Side-chain edits in a nanobody designed against a DUF2019 protein

The target is a DUF2019 domain-containing protein from Marmoricola sp. OAE513, possibly represented here by a single domain. The site consists mainly of helical segments, with some adjoining loops. The binder is a nanobody of 116 residues, and both chains are numbered sequentially, without an antibody numbering scheme.

Target sequence: MNADVERTLARYRDKAEAHAPLTTDHVRKANRLFKAMHQLAKELRSTEEGRAALLTMLDHPLPGVRMNAAAECLPFAPDAAVPVIEAIEQLGVFESLSAKYTLIGYRNGTLNMDW

Starting binder sequence: EVQLVESGGGQVETGGSLRLSCQASGSTSLIYFRAWFRQRPGKEREFVATIDGNETSTTYGSSVKGRFTISRDNAKSTVYLQMNSLKPEDTAVYYCYANVFGLQSWGQGTQVTVSS

Predicted complex (target, then binder):
């Protein structure tokens, strides 16, 4: 793995792990982490090696990490991402709301992951 | 940014009805979904209802399903929560929520008090 890709993936992972346990009481921190994660994910998606690196996050033990990674993978690997999001939707947790509406947007063509 | 302002809270008797409103302003075209949450005294915020931007899909918490209805008026950028058959356990601060690309936006809350 390219050293720059490894570094970018590690930064994404660290932020995703910090973001996943945050509740509704930490909105500013959660939003700051989410924005940083999204920029790193866009950077990873820009190369074949980075896309492969991001896919390794789809089996992370935390549902919040899996959800965020799967949403970022939808533009290039829906066959891998959709089942992960569907499973999270069925968990009945807070992330399940985002999973539901992410899938609706993906399926009807309104999802924008390039913001 | 998206700003959210709730209104319509107040006091009502058990069995009564109340309608909450949440008006959004700012970059509202990018909202993935809108929702209501509530916080009972001494409890964590809990999910009440969601609606997507195209109003084709809704979800309700089990304690309110069949009694509460979420709806929207896109021309006014406003989401409503119709609360029927209210019970004392529905007493809470109700918060409007918007999801913008996965970012959270919250209103300041409106108090609903259901007296016996």
């Amino acid at each position: 793995m390219n050293a720059d890709v490894e570094r970018t993936l590690a930064r994404y992972r660290d932020k995703a792990e910090a973001h996943a346990p945050l509740t509704t009481d930490h909105v500013r921190k959660a939003n700051r982490l989410f924005k940083a994660m999204h920029q790193l994910a866009k950077e990873l998606r820009s190369t074949e090696e980075g896309r492969a690196a991001l896919l390794t996050m789809l089996d992370h033990p935390l549902p919040g990490v899996r959800m965020n990674a799967a949403a970022e993978c939808l533009p290039f690997a829906p066959d891998a991402a959709v089942p992960v999001i569907e499973a999270i939707e069925q968990l009945g947790v807070f992330e399940s709301l985002s999973a539901k509406y992410t899938l609706i947007g993906y399926r009807n063509g309104t999802l924008n992951m390039d913001w | 940014e998206v700003q959210l302002v709730e209104s319509g809270g107040g006091q009502v008797e058990t069995g009564g009805s109340l309608r909450l409103s949440c008006q959004a302003s700012g970059s509202t075209s990018l909202i993935y979904f809108r929702a209501w949450f509530r916080q009972r005294p001494g409890k964590e915020r809990e999910f009440v209802a969601t609606i997507d931007g195209n109003e084709t899909s809704t979800t309700y918490g089990s304690s309110v399903k069949g009694r509460f209805t979420i709806s929207r008026d896109n021309a006014k950028s406003t989401v409503y929560l119709q609360m029927n058959s209210l019970k004392p356990e529905d007493t809470a601060v109700y918060y409007c929520y918007a999801n913008v690309f996965g970012l959270q936006s919250w209103g300041q809350g409106t108090q609903v008090t259901v007296s016996s």

All structures are computational predictions, and all outcomes come from scoring their interfaces, not from experiment. Each variant is built on the best design so far, called the reference, and compared with it.

The edit T58V, in the binder's CDR2 loop, is expected to make little difference. T58 hydrogen-bonds through its backbone to target K100, whereas valine only grazes that lysine. The bond seems dispensable, and the starting design remains the reference.

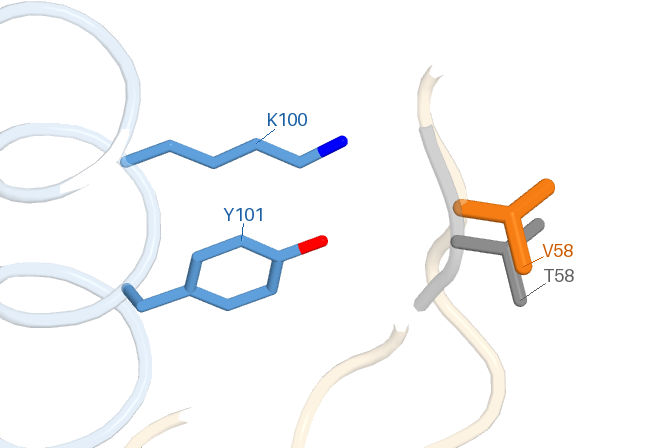
T58V beside target K100 and Y101, with the old side chain in gray, the new one in orange and target residues in blue. Only one of the repeated predictions is pictured each time, with dashes for its possible hydrogen bonds; the text goes by what most predictions agree on, which may be fewer bonds.

D52A, also in CDR2, is expected to help. Both side chains rest against target Y101, and binder E55 gains a hydrogen bond to target N108. A small nonpolar group probably suits the aromatic ring better than a carboxylate, which is costly to shield from water. This variant becomes the reference.

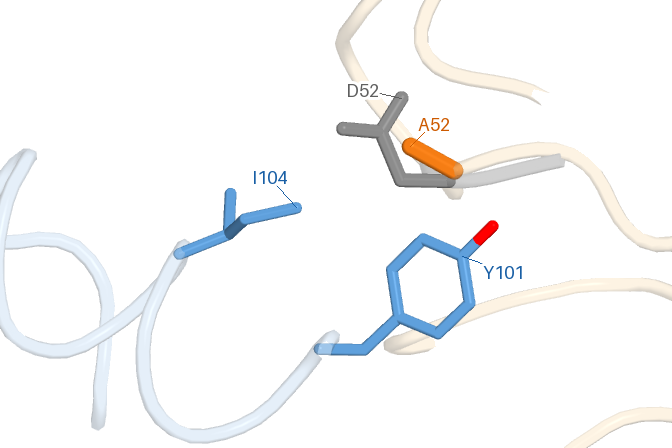
D52A with target Y101 and I104.

Y32I, in CDR1, leaves the score about level. The position trades target L111 for target Y101. Binder N54 and E55 gain contacts with target N108 and I104, respectively, while framework F37 and R45 lose theirs with target F94 and T24. These changes may cancel, and the reference stands.

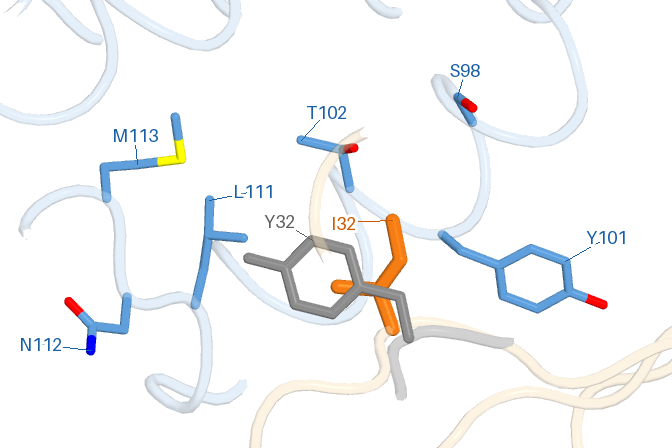
Y32I with target S98, Y101, T102, L111, N112 and M113.

The CDR2 pair T50K and S57F is far inferior by the score. In the reference, T50 lies against target L97 and Y101 and hydrogen-bonds to the latter, while S57 bonds to target K100. The variant yields no reliable binding geometry and is dropped. Crowding is plausible with these larger residues, but neither can be singled out.

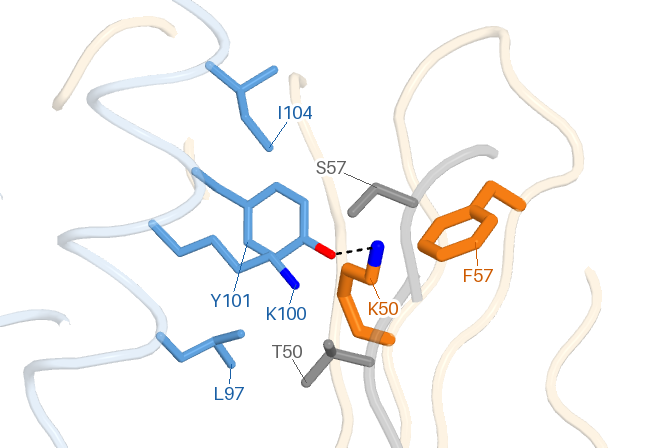
T50K and S57F with target L97, K100, Y101 and I104.

Together, Y32Q and T50N are expected to hurt. N50 preserves the threonine's contacts, but Q32 only brushes target Y101, T102 and L111, where the tyrosine sat against L111. Binder A52 gains a backbone bond to target Y101, and binder T58 loses its bond. Looser packing at position 32 may contribute, though the edits are not separated. Neither is kept.

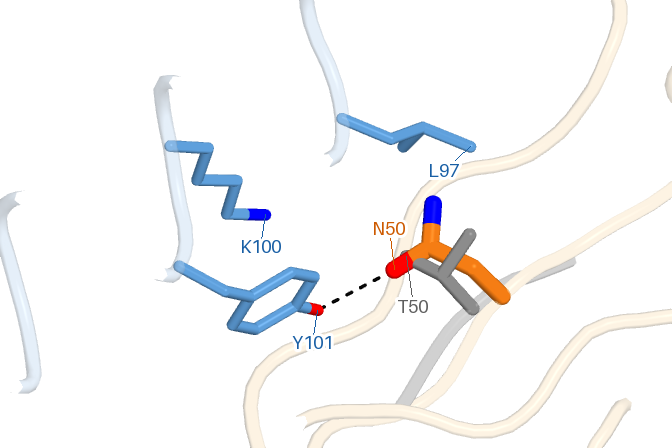
T50N with target L97, K100 and Y101.

A variant with I51M and S57I in CDR2 is inferior by the score and is discarded. Position 51 stays marginal to target Y101. I57 reaches target I104 but cannot make the serine's hydrogen bond to target K100, and the T58 bond goes too. New packing by binder F37 and Q104 apparently does not compensate.

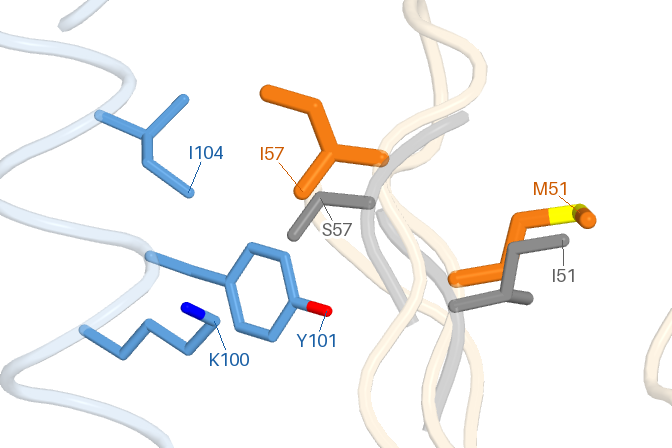
S57I and I51M with target K100, Y101 and I104.

F33L, in CDR1, is expected to hurt greatly. Phenylalanine spans target L97 and Y101, while leucine reaches only Y101. Binder E55, S57 and T58 also lose their hydrogen bonds to the target, which suggests that the ring helps seat CDR2. The reference keeps F33.

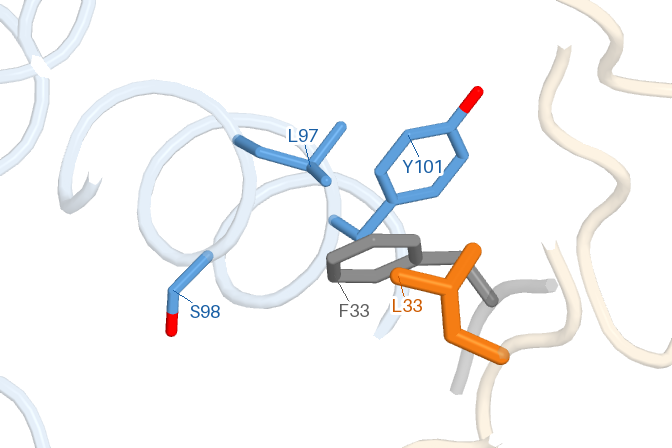
F33L with target L97, S98 and Y101.

Combining A52V with T59Y in CDR2 gives a much inferior score. V52 adds target I104 to its contact with Y101, and Y59 lies against target K100 and I104 in place of the threonine's hydrogen bond to K100. The bonds from binder E55, S57 and T58 disappear. Added bulk may disturb the loop's polar contacts, and the pair is set aside.

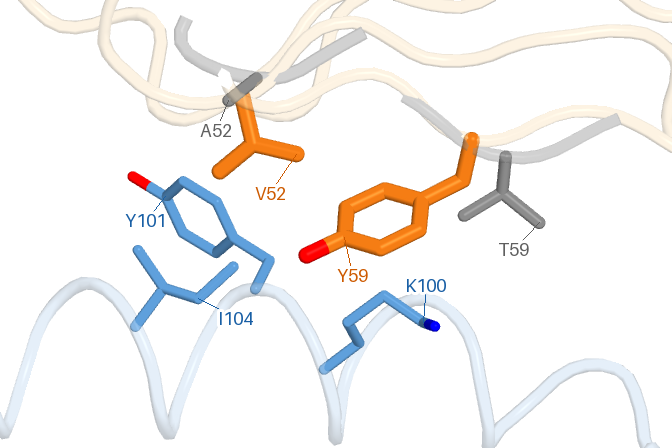
T59Y and A52V with target K100, Y101 and I104.

With F33Y, the score is essentially unchanged. Tyrosine covers target L97 and Y101 as phenylalanine does, so the hydroxyl seems tolerated without adding anything. The reference is retained.

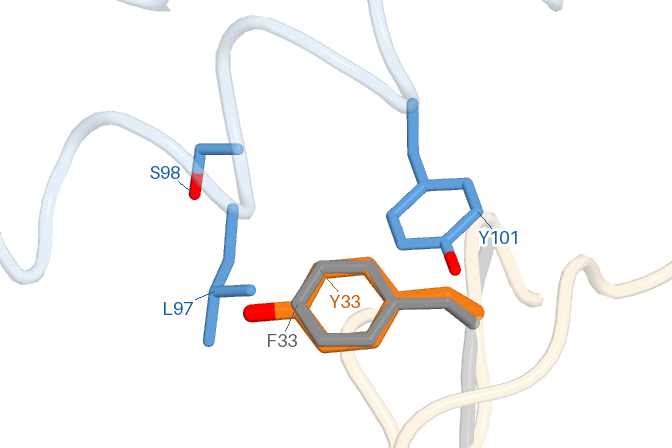
F33Y with target L97, S98 and Y101.

F33I is far inferior by the score and is not adopted. Isoleucine keeps target Y101 but misses L97, and binder T50, S57 and T58 lose their hydrogen bonds to the target. Hydrophobicity alone appears insufficient without the reach of a ring.

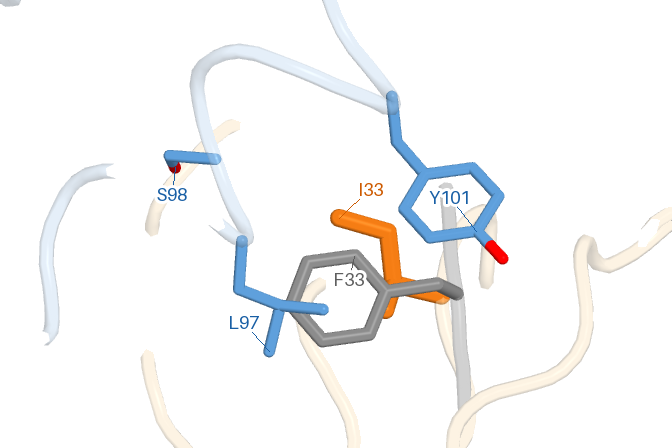
F33I with target L97, S98 and Y101.

In CDR3, G102E is expected to be roughly neutral. Glycine scarcely meets target F34, whereas glutamate lies against target H19 and F34 and hydrogen-bonds to target N68. Binder V100 and F101 gain packing, but binder F37, R45 and E55 lose contacts. Gains near CDR3 seem offset elsewhere, and the glycine stays.

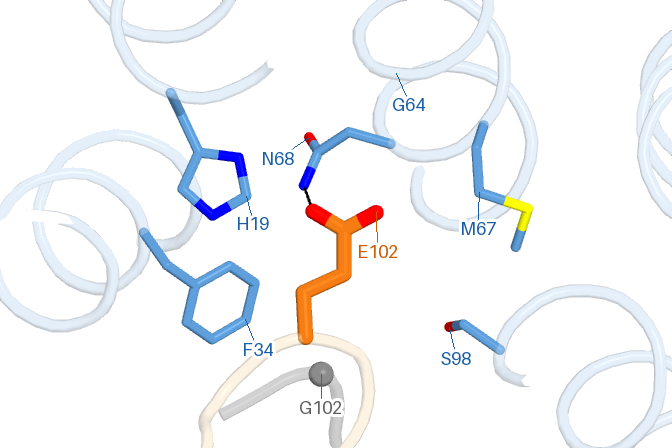
G102E with target H19, F34, G64, M67, N68 and S98.

The CDR1 edits L30D and Y32I together are superior by the score. Position 32 again moves from target L111 to Y101, and neither residue at position 30 touches the target consistently. Because Y32I alone is neutral, the benefit presumably involves L30D, by itself or in combination, although the contacts do not explain it. Both edits enter the reference.

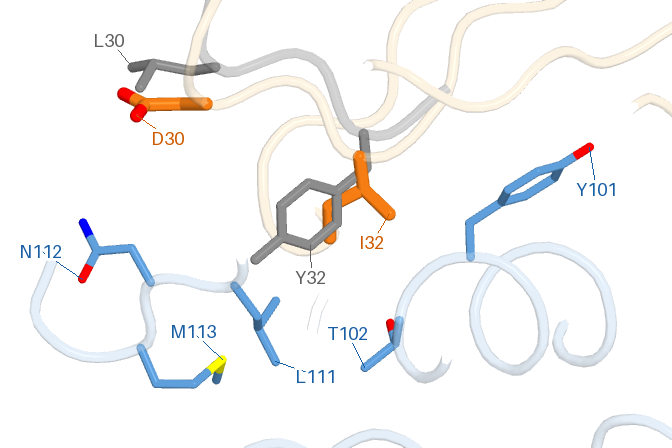
Y32I and L30D with target Y101, T102, L111, N112 and M113.

I51T, paired with L103E in CDR3, is expected to hurt substantially. Position 51 remains peripheral. L103 lies against target N31, F34, K35 and W115; glutamate forms a salt bridge with K35 but loses W115, and binder F101 loses target N112. The salt bridge may not repay placing a charge beside aromatic residues, though I51T could share the cost. The reference is unchanged.

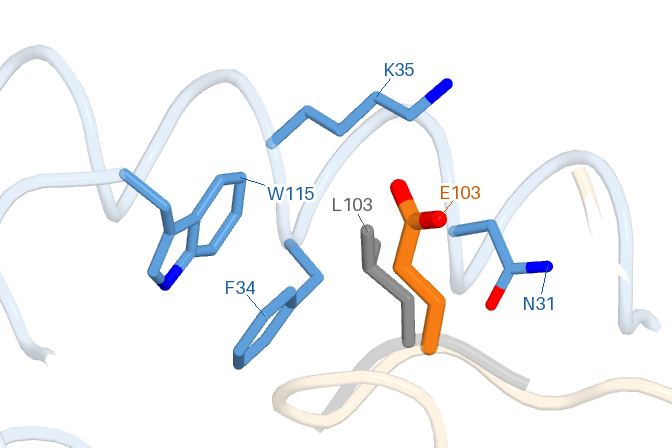
L103E with target N31, F34, K35 and W115.

The variant carrying F33V and A52L is also much inferior by the score. V33 loses target L97, and L52 moves from target Y101 to I104. The binder shifts on the target, with its L103 leaving target W115 and its Q104 leaving target V27. Losing the ring could account for this, so the leucine's share is uncertain. Neither edit is carried forward.

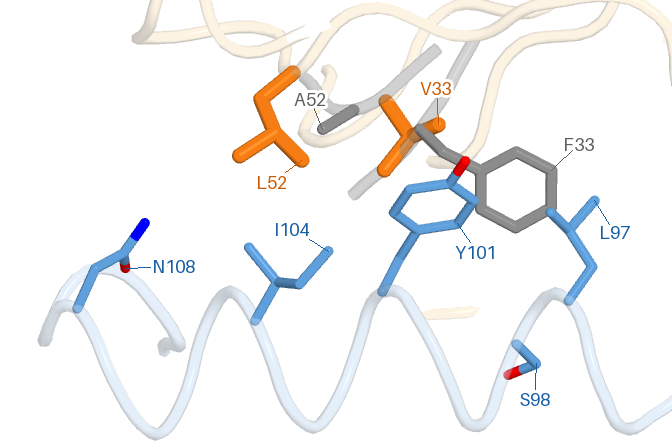
F33V and A52L with target L97, S98, Y101, I104 and N108.

Little change is expected from I51A with F101M. Position 51 still only skims target Y101. In CDR3, methionine keeps the phenylalanine's contacts with target N112 and W115 and adds L111, while binder E44 approaches the like-charged target D25. A flexible nonpolar chain seems an adequate substitute here, but the reference stays.

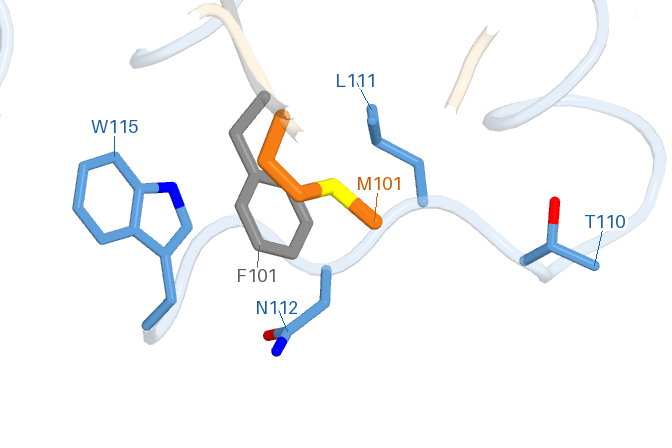
F101M with target T110, L111, N112 and W115.

T59A and L103R are jointly expected to hurt. Alanine cannot make the threonine's hydrogen bond to target K100, and binder T50 loses its bond to target Y101. Arginine keeps the leucine's partners but brings positive charge near target K35. Either change could be responsible, and both are dropped.

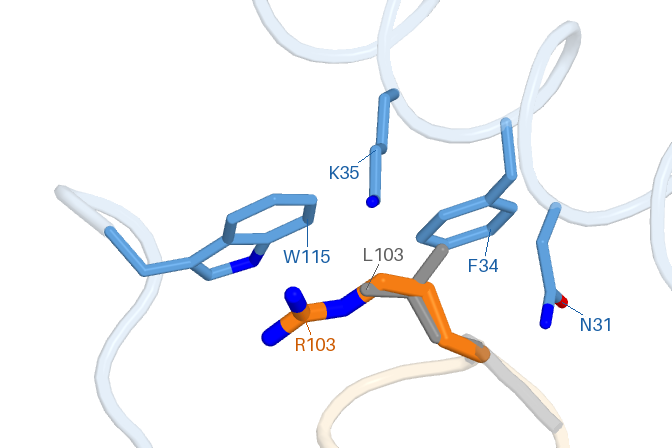
L103R with target N31, F34, K35 and W115.

F33N is inferior by the score and is not kept. Asparagine contacts target Y101 but not L97. Binder T50 loses both its packing on target L97 and its bond to Y101, and binder F37 leaves target F94, although binder T59 gains a bond to target Y101. The missing ring is again the likely cause, but why this costs less than leucine or isoleucine is unclear.

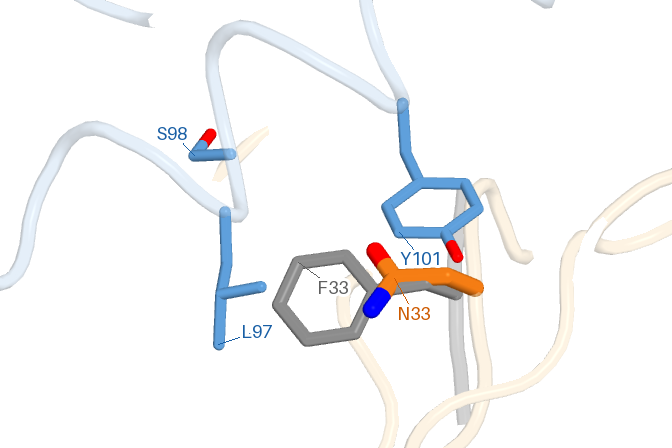
F33N with target L97, S98 and Y101.

N54H with E55A, in CDR2, is expected to help. N54 hydrogen-bonds to target N108 and T110, whereas histidine bonds to N108 through backbone and rests against T110. Alanine largely gives up the glutamate's packing on target I104 and its bond to N108. Histidine packing or removal of the charge may outweigh those losses, but neither is tested alone. The variant becomes the reference.

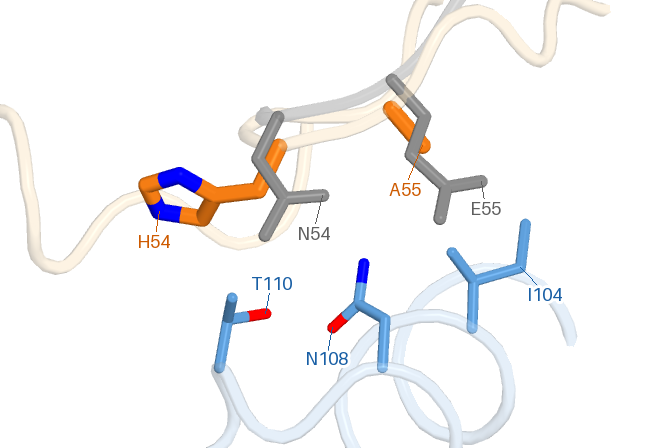
N54H and E55A with target I104, N108 and T110.

The best design overall carries L30D, Y32I, D52A, N54H and E55A. It is far superior to the start by the score, and its interface is predicted with confidence.

Final binder sequence: EVQLVESGGGQVETGGSLRLSCQASGSTSDIIFRAWFRQRPGKEREFVATIAGHATSTTYGSSVKGRFTISRDNAKSTVYLQMNSLKPEDTAVYYCYANVFGLQSWGQGTQVTVSS

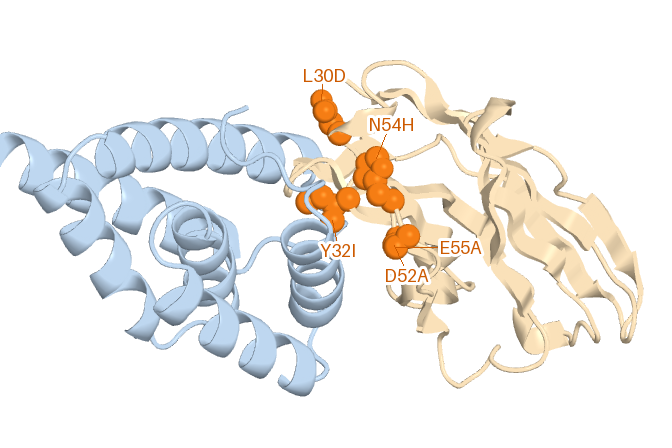
The final complex, with the target in pale blue, the binder in pale orange and side chains that differ from the start as orange spheres.

The predictions favor a binder that covers target L97 and Y101 with an aromatic ring at position 33, either phenylalanine or tyrosine. Around it, they favor alanine over aspartate at 52 and small hydroxyl-bearing residues at 50, 57 and 59, which hydrogen-bond to target Y101 and K100. Histidine at 54 with alanine at 55 suits the edge near target N108 and T110, and aspartate at 30 with isoleucine at 32 is preferred as a pair. In CDR3, nonpolar residues appear to suit the surface around target F34 and W115, with leucine at 103 and phenylalanine or methionine at 101. Binder F37, F47, Q104 and W106 complete the modelled interface but are never varied. The clearest thing to avoid is losing the ring at 33. Bulk at 50, 52, 57 or 59 and charge at 103 also look unfavorable, though that evidence comes only from paired edits.